# Mutating a minibinder against a DUF971 domain-containing protein

A single tryptophan stood out in this site on a bacterial DUF971 domain-containing protein: it came from a helix, while its neighbours all came from strands and loops. The starting design was a 65-residue minibinder.

Target sequence: MGVNKKTFAKEVSVNTAEQTLTIIWGDGHQTVFPLEGLRKSCPCAVCAGGHENMGKPIDPDIFKKPPTQTWTITNLEEMGNYAVQIYWGDGHNTGIYQWESLRSMCPCDICQPE

Starting binder: QHLHAKYVEPYLILEDKNGNIKMLNFGMYPKFSEKDFLKLKKIMEKLAKEYRKKYHKVKIFFIFH

Predicted complex (target, then binder):
């Protein structure tokens, strides 16, 4: 049973002061997500606007927008080997973010060349 | 608890006194027997004890595959 190092989340760090969630992947790549973009890209049915919209690709420009508020994360829970459930301080916890999706959404210049 | 599982994946959730959270994932380990799993739990408890020197809350989790 193999592990895809590119989508293996070795470490996840939430920094409330910086308003970031950082992932260090098994291949050594680092992804830094603004919390605003993560909250606004929540893949759950309510946030996506219906079950038919769940799992659709997320606009990477969502991570370039200025924050509208201060966000907190109160818990992280890994779901199998494929996703993380993020518990937001506003009580929203129905978003299950797949590791593969998070890797594909990495907003850095290497992952999102123009 | 997960009698059909072939692998176990331990991770830690760490929280500092400012509410910052870190998740550390240690990969997958073959689950050979209850005795082997208990050894893994003991290792994770020792590791968590070291992290409690810096972090306000430390929780250990196991995912069975």
């Amino acid at each position: 049973m193999g592990v895809n190092k590119k989508t293996f989340a070795k470490e996840v760090s939430v920094n409330t002061a910086e308003q970031t969630l950082t992932i260090i992947w098994g291949d050594g790549h680092q992804t830094v997500f603004p919390l605003e973009g993560l909250r606004k890209s929540c893949p759950c049915a309510v946030c996506a606007g219906g079950h038919e919209n769940m799992g659709k690709p997320i606009d990477p420009d969502i991570f370039k927008k200025p924050p509208t508020q201060t966000w907190t994360i109160t818990n992280l829970e890994e779901m199998g080997n494929y996703a993380v459930q993020i518990y937001w301080g506003d009580g929203h916890n129905t978003g299950i973010y797949q590791w593969e999706s998070l890797r594909s959404m990495c907003p850095c210049d290497i992952c999102q060349p123009e | 608890q997960h009698l059909h599982a072939k692998y176990v994946e331990p991770y830690l959730i760490l929280e500092d006194k400012n509410g910052n959270i870190k998740m550390l994932n240690f990969g997958m380990y073959p689950k050979f027997s209850e005795k082997d799993f208990l050894k893994l739990k003991k290792i994770m408890e020792k590791l968590a004890k070291e992290y409690r020197k810096k972090y306000h809350k430390v929780k250990i989790f196991f995912i069975f595959h």

All structures and binding effects here came from computation, not experiment.

The binder's second strand paired with the target's backbone at Lys10, Val12 and Val14, and its first and third strands added side-chain contacts. Each variant mutated the current lead, initially the starting design, and was compared with it.

## 1. Ile13 and Met23

This variant put leucine in place of Ile13, which touched target Leu76, and isoleucine in place of Met23, which lay against target Val12 and Trp99. Predicted binding suffered badly. No reliable pose emerged, so side-chain shape probably mattered beyond hydrophobicity, though neither mutation could be singled out.

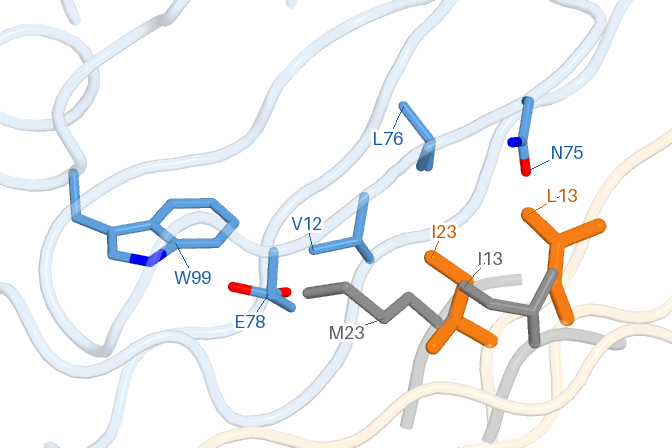
Leucine in place of Ile13 and isoleucine in place of Met23 near target Val12, Leu76 and Trp99, with old side chains gray, new ones orange and target residues blue. Here and below, any dashes link polar atoms that lie close in one sampled model; some don't hold up in repeat predictions, and the text doesn't count them.

## 2. Met23 and Leu24

Phenylalanine went in place of both Met23 and Leu24, the latter resting on target Glu11. The thing to know about this pair is that it greatly weakened the modelled interaction. The binder could not be placed confidently, perhaps because two rigid rings crowded the paired strands.

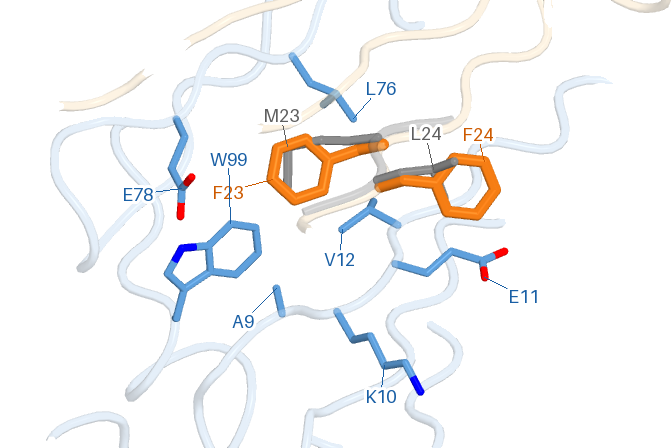
Phenylalanine in place of Met23 and Leu24, near target Glu11, Val12 and Trp99.

## 3. Asn20

Valine went in place of Asn20, which hydrogen-bonded to the backbone of target Thr16. Predicted binding fell far below that of the current lead, with no dependable pose. Valine's side chain cannot form that bond, which may have secured this end of the strand.

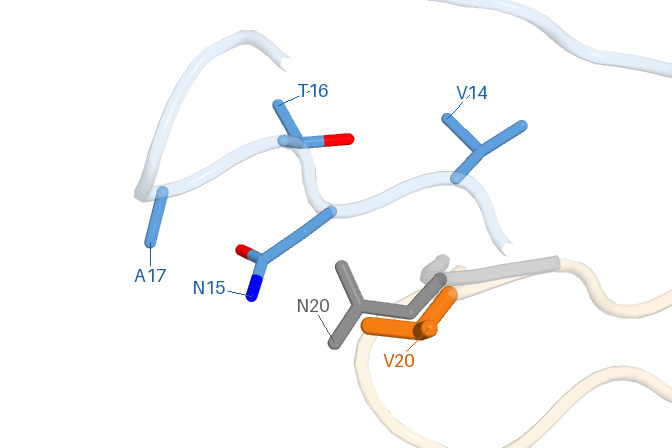
Valine in place of Asn20, near target Asn15 and Thr16.

## 4. Met23

Phenylalanine went in place of Met23 alone, facing target Val12 and Trp99. Here, computed binding suffered and the pose was uncertain. A flexible methionine probably fitted where a ring could not. The loss was smaller than in variant 2, suggesting that Phe24 had carried its own cost.

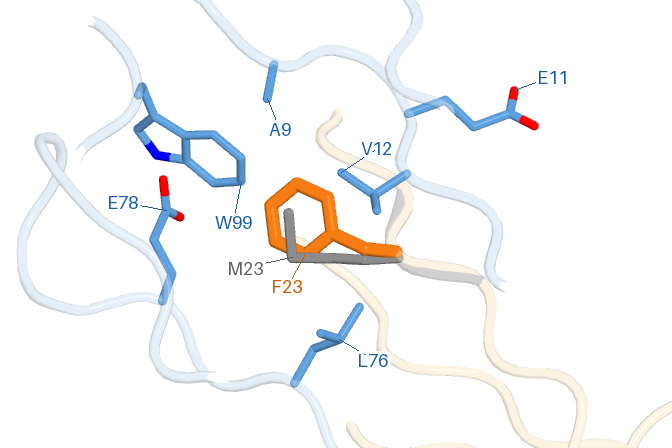
Phenylalanine in place of Met23, near target Val12, Leu76 and Trp99.

## 5. Ile13 and Asn25

Arginine went in place of Ile13, beside target Leu76, and glutamine in place of Asn25, which touched target Phe8 and Lys10 and hydrogen-bonded to Glu78. Together they sharply weakened the predicted interaction and left no trustworthy pose. Either a charge against leucine or an overlong amide could have been responsible.

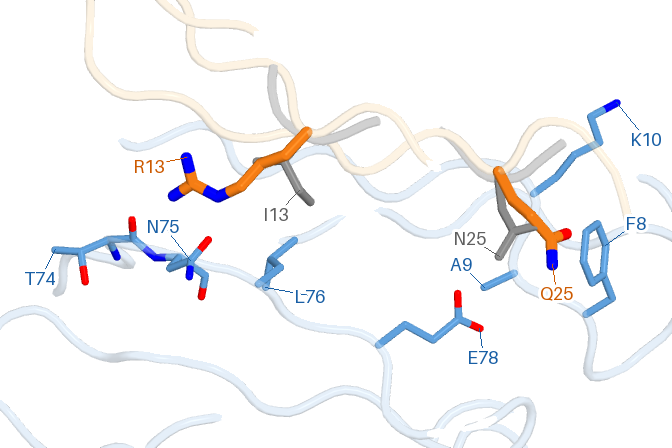
Arginine in place of Ile13 and glutamine in place of Asn25, overlaid on the earlier pose near target Phe8, Leu76 and Glu78.

## 6. Glu9

Glutamine went in place of Glu9, on the first strand, whose negative charge sat close to target Glu78. Predicted binding rose far above that of the current lead. Gln9 hydrogen-bonded to Glu78, and binder Met23 gained contact with target Leu76 and Glu77. The neutral amide probably relieved repulsion while keeping nearly the same shape. This variant became the current lead.

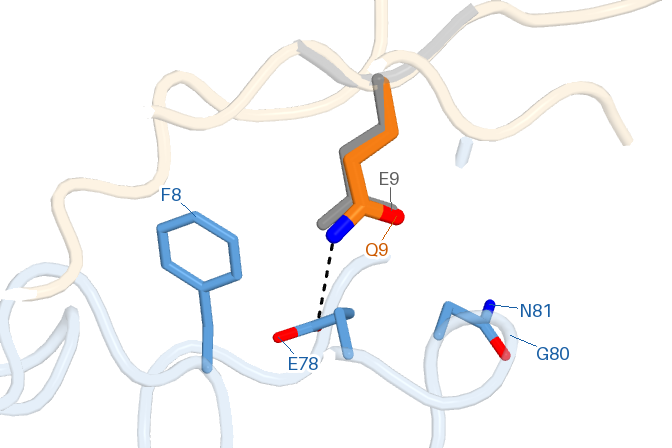
Glutamine in place of Glu9, near target Glu78.

## 7. Met23 and Leu24

Alanine went in place of Met23, now touching target Val12, Leu76, Glu77 and Trp99, and methionine in place of Leu24, beside target Glu11. With these, modelled binding suffered severely and no convincing pose remained. Alanine may have left the hydrophobic patch unfilled, although Met24 could also have contributed.

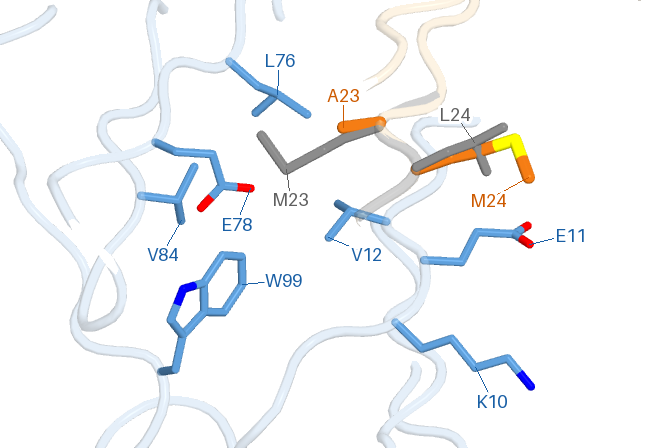
Alanine in place of Met23 and methionine in place of Leu24, near target Glu11, Val12 and Trp99.

## 8. Ile21 and His65

Leucine went in place of Ile21, which met target Val14, Ile73, Thr74 and Leu76, and arginine in place of the terminal His65, which touched target Gly80 and Asn81. The pair left the predicted interaction essentially alone and was not kept. Leu21 retained isoleucine's partners and added Asn75, consistent with similar bulk serving equally well. Arg65 touched only Asn81.

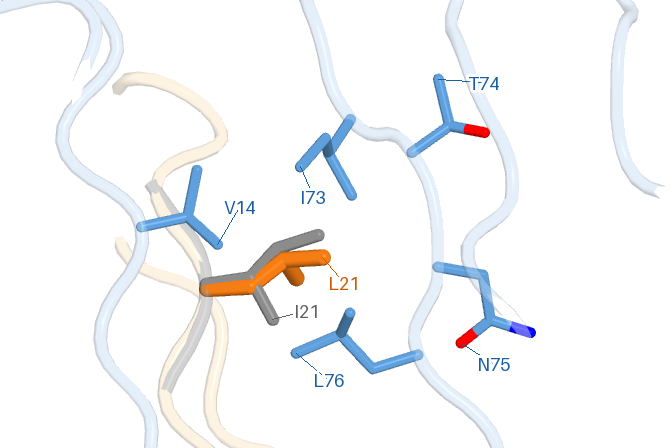
Leucine in place of Ile21, near target Val14, Ile73, Thr74 and Leu76.

## 9. Leu24 and Asn25

Histidine went in place of Leu24, against target Glu11, and aspartate in place of Asn25, the hydrogen-bond partner of target Glu78. Computed binding was far down on the current lead. His24 gained a hydrogen bond to Glu11, but Asp25 lost the one to Glu78 and set a negative charge beside it. Binder Ile21 and Met23 also shed contacts. Repulsion was a plausible cause, though the mutations were not separated.

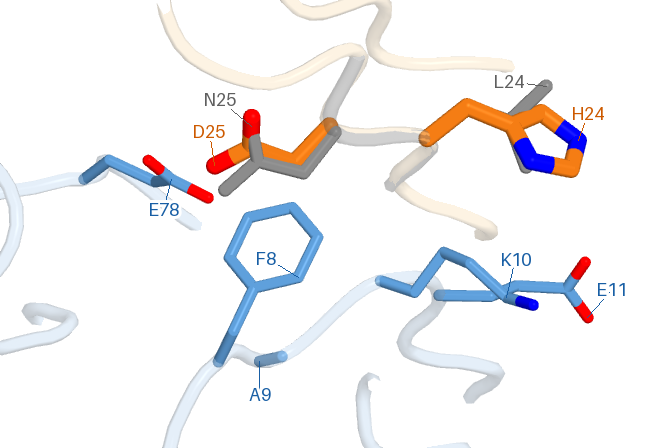
Histidine in place of Leu24 and aspartate in place of Asn25, near target Glu11 and Glu78.

## 10. His65

Tyrosine went in place of His65, next to target Gly80 and Asn81. Predicted binding was largely unaffected, and the lead stood. Tyr65 kept only the Asn81 contact, while binder Met28 reached target Val3. The chain's end seemed undemanding.

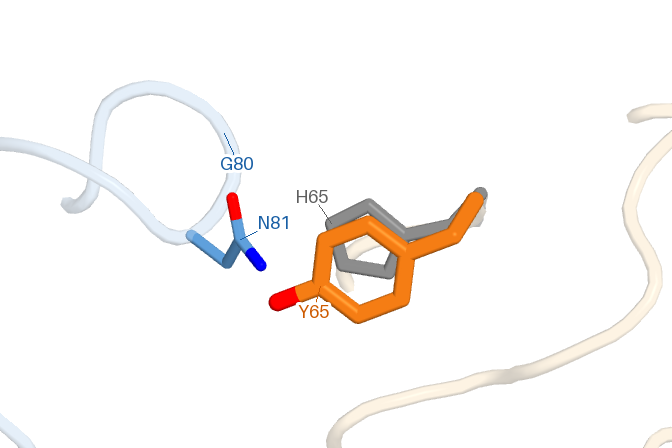
Tyrosine in place of His65, near target Gly80 and Asn81.

## 11. Ser33

Asparagine went in place of Ser33, a loop residue with no lasting target contact. The mutation left the modelled interaction much as it was and was dropped. Asn33 also stayed clear of the target, which likely explained the result.

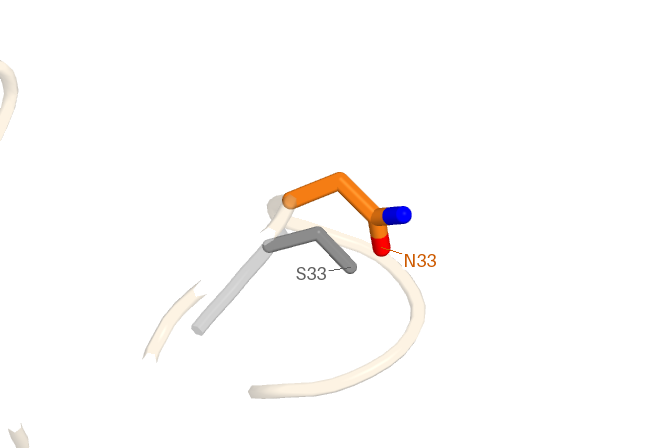
Asparagine in place of Ser33, with no target residue close enough to draw.

## 12. Met28

Tryptophan went in place of Met28, a loop residue touching target Asn81. Predicted binding was flat against the current lead, which stayed. Trp28 reached both Val3 and Asn81 of the target, but extra contact with these loops apparently counted for little.

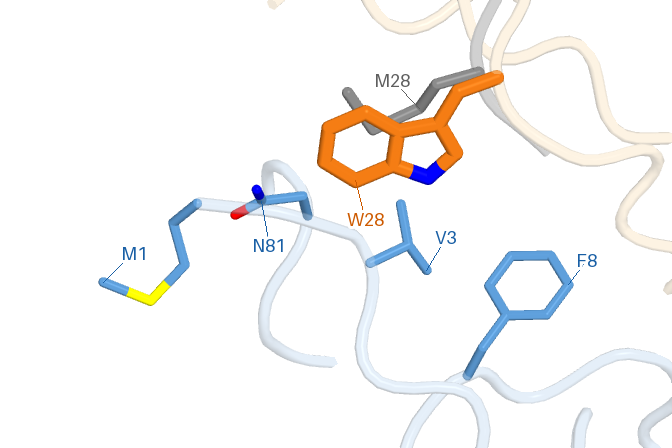
Tryptophan in place of Met28, near target Val3 and Asn81.

## 13. Tyr7

Phenylalanine went in place of Tyr7, which leaned on target Met1. As for losing the hydroxyl, computed binding hardly changed, and tyrosine was kept. Phe7 only grazed Met1, suggesting that this contact bore little load.

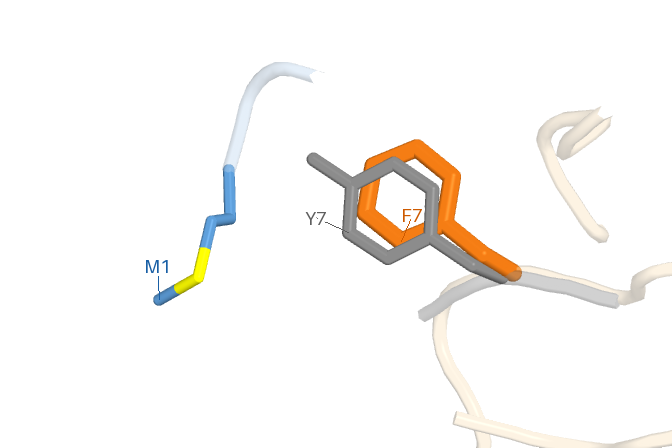
Phenylalanine in place of Tyr7, near target Met1.

## 14. Asn25

Tryptophan went in place of Asn25, among target Phe8, Lys10 and Glu78. It greatly weakened the predicted interaction. Trp25 kept both hydrogen bonds and spread across target Ala9 to Val12, Glu78 and Trp99. However, binder Ile13, Met23 and Ile63 lost touch with target Leu76, Glu77 and Gly80, respectively. Despite some new contacts elsewhere, the bulky ring may have wedged the surfaces apart.

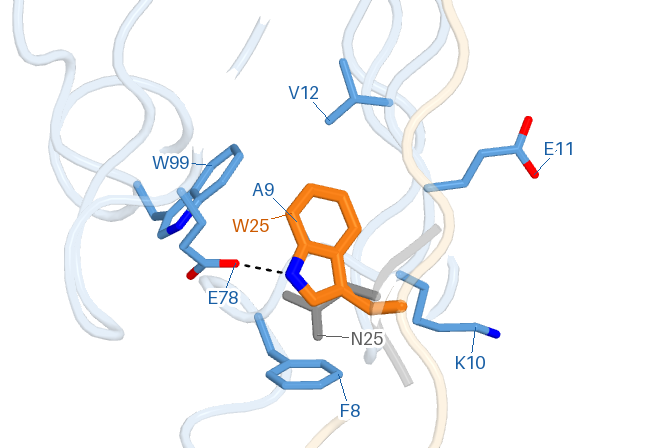
Tryptophan in place of Asn25, near target Lys10, Glu78 and Trp99.

## 15. Ile21

Valine went in place of Ile21, which sat among target Val14, Ile73, Thr74 and Leu76. Modelled binding dropped far below that of the current lead. Val21 kept the backbone bond to Val14 but no longer packed against Val14 or Ile73. One carbon smaller than isoleucine or leucine, it probably underfilled the patch.

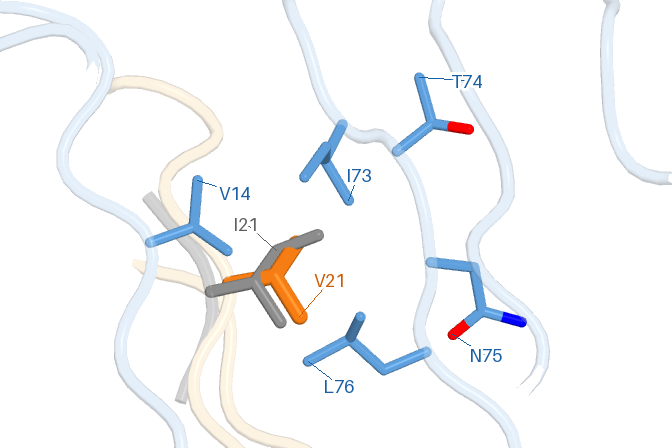
Valine in place of Ile21, near target Val14, Ile73 and Leu76.

## 16. Tyr7

Leucine went in place of Tyr7, beside target Met1. Predicted binding was about the same, so the lead stood. Leu7 still touched Met1, and an aromatic ring seemed unnecessary here.

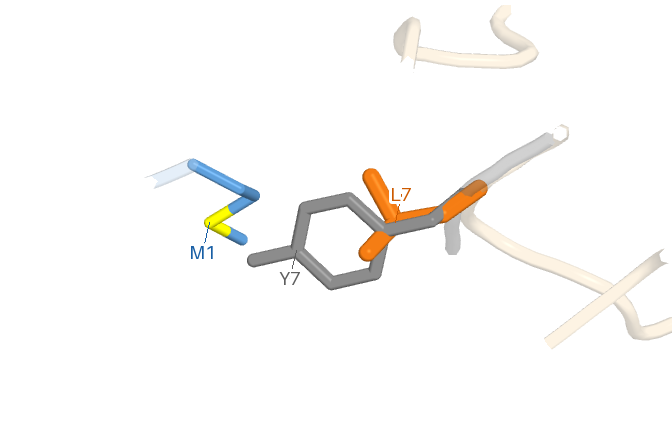
Leucine in place of Tyr7, near target Met1.

## 17. Lys22

Methionine went in place of Lys22, which formed a salt bridge with target Glu11. This mutation weakened the computed interaction by a wide margin. Met22 still lay against Glu11 but could not pair with its charge, and binder Met23 lost target Leu76 and Glu77. The salt bridge probably helped seat the strand.

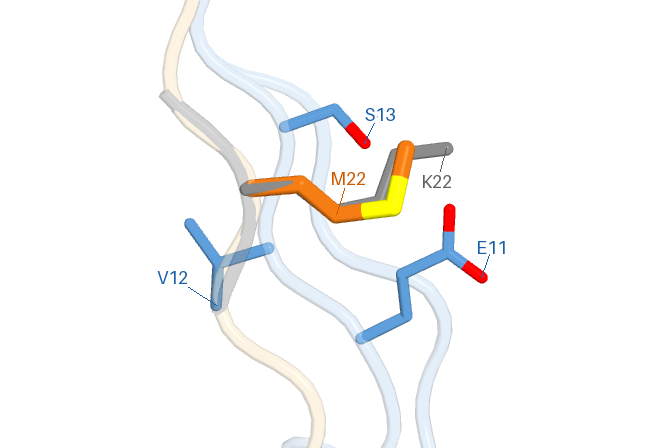
Methionine in place of Lys22, near target Glu11.

## 18. Glu15 and His65

Phenylalanine went in place of Glu15, a first-strand residue without a consistent target contact, and asparagine in place of His65, beside target Gly80 and Asn81. Predicted binding was up on the current lead. Phe15 settled against target Asn75, Asn65 only brushed target Asn81, and the binder's Gly19 backbone gained a hydrogen bond to target Thr16. The new packing or the removal of an acid may have helped, but neither mutation was tested alone. Both were carried forward.

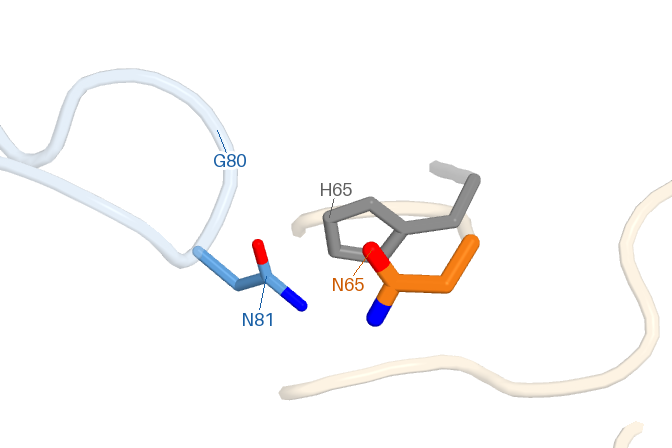
Asparagine in place of His65, near target Gly80 and Asn81.

## 19. Leu24

Lysine went in place of Leu24, which rested on target Glu11. Predicted binding suffered heavily. The binder adopted a different pose, in which Lys24 had no stable target contact, despite the seeming promise of an opposite charge. The contacts did not explain the shift.

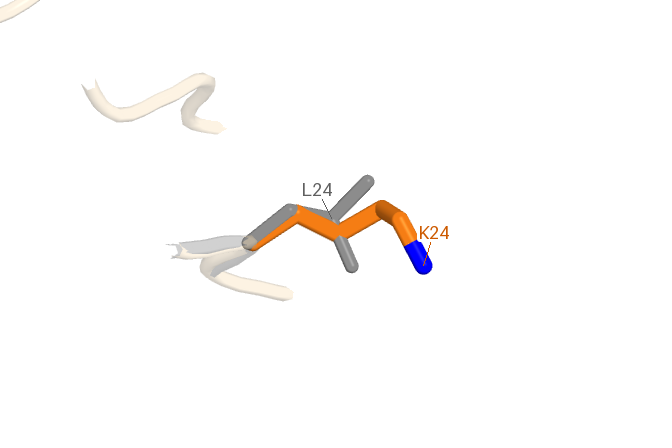
Lysine in place of Leu24, with the two designs superimposed and no target residue close enough to draw.

## The final design

Variant 18 was the best overall, with a confidently modelled interface and far better predicted binding than the start. It carried glutamine in place of Glu9, phenylalanine in place of Glu15 and asparagine in place of His65.

Final binder: QHLHAKYVQPYLILFDKNGNIKMLNFGMYPKFSEKDFLKLKKIMEKLAKEYRKKYHKVKIFFIFN

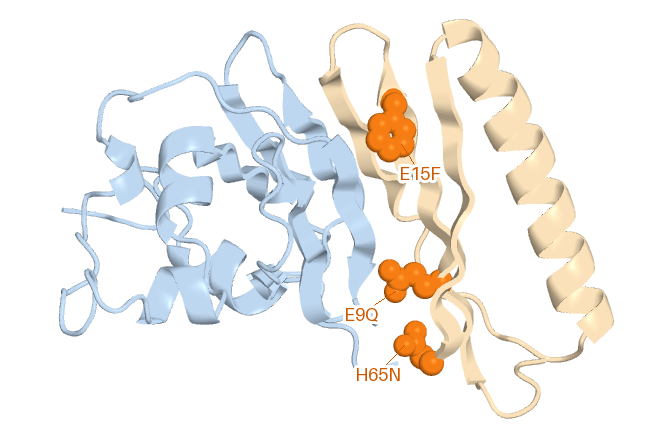
The final complex, with the target pale blue, the binder pale orange and side chains that differ from the start as orange spheres.

## What the target wanted

The predictions favored a paired strand carried by binder positions 20 to 25. They preferred Asn20 for the target's Thr16 backbone, an isoleucine-sized hydrophobe at 21 for target Val14 and Ile73, and flexible Met23 for target Val12, Leu76 and Trp99. Target Glu11 was best met by positive Lys22 alongside Leu24.

Near target Glu78, they favored neutral amides: compact Asn25, and Gln9, whose hydrogen bond did not persist in the final model and whose main merit was probably its lack of charge. Phe15 with Asn65 was favored as a pair, and Ile13 was replaced only in double mutants that fared poorly. Positions 7, 28, 33 and 65 appeared tolerant.

The predictions argued against acids near target Glu78, rings at binder positions 23 and 25, a smaller side chain at 21, and giving up the polar contacts at 20 and 22.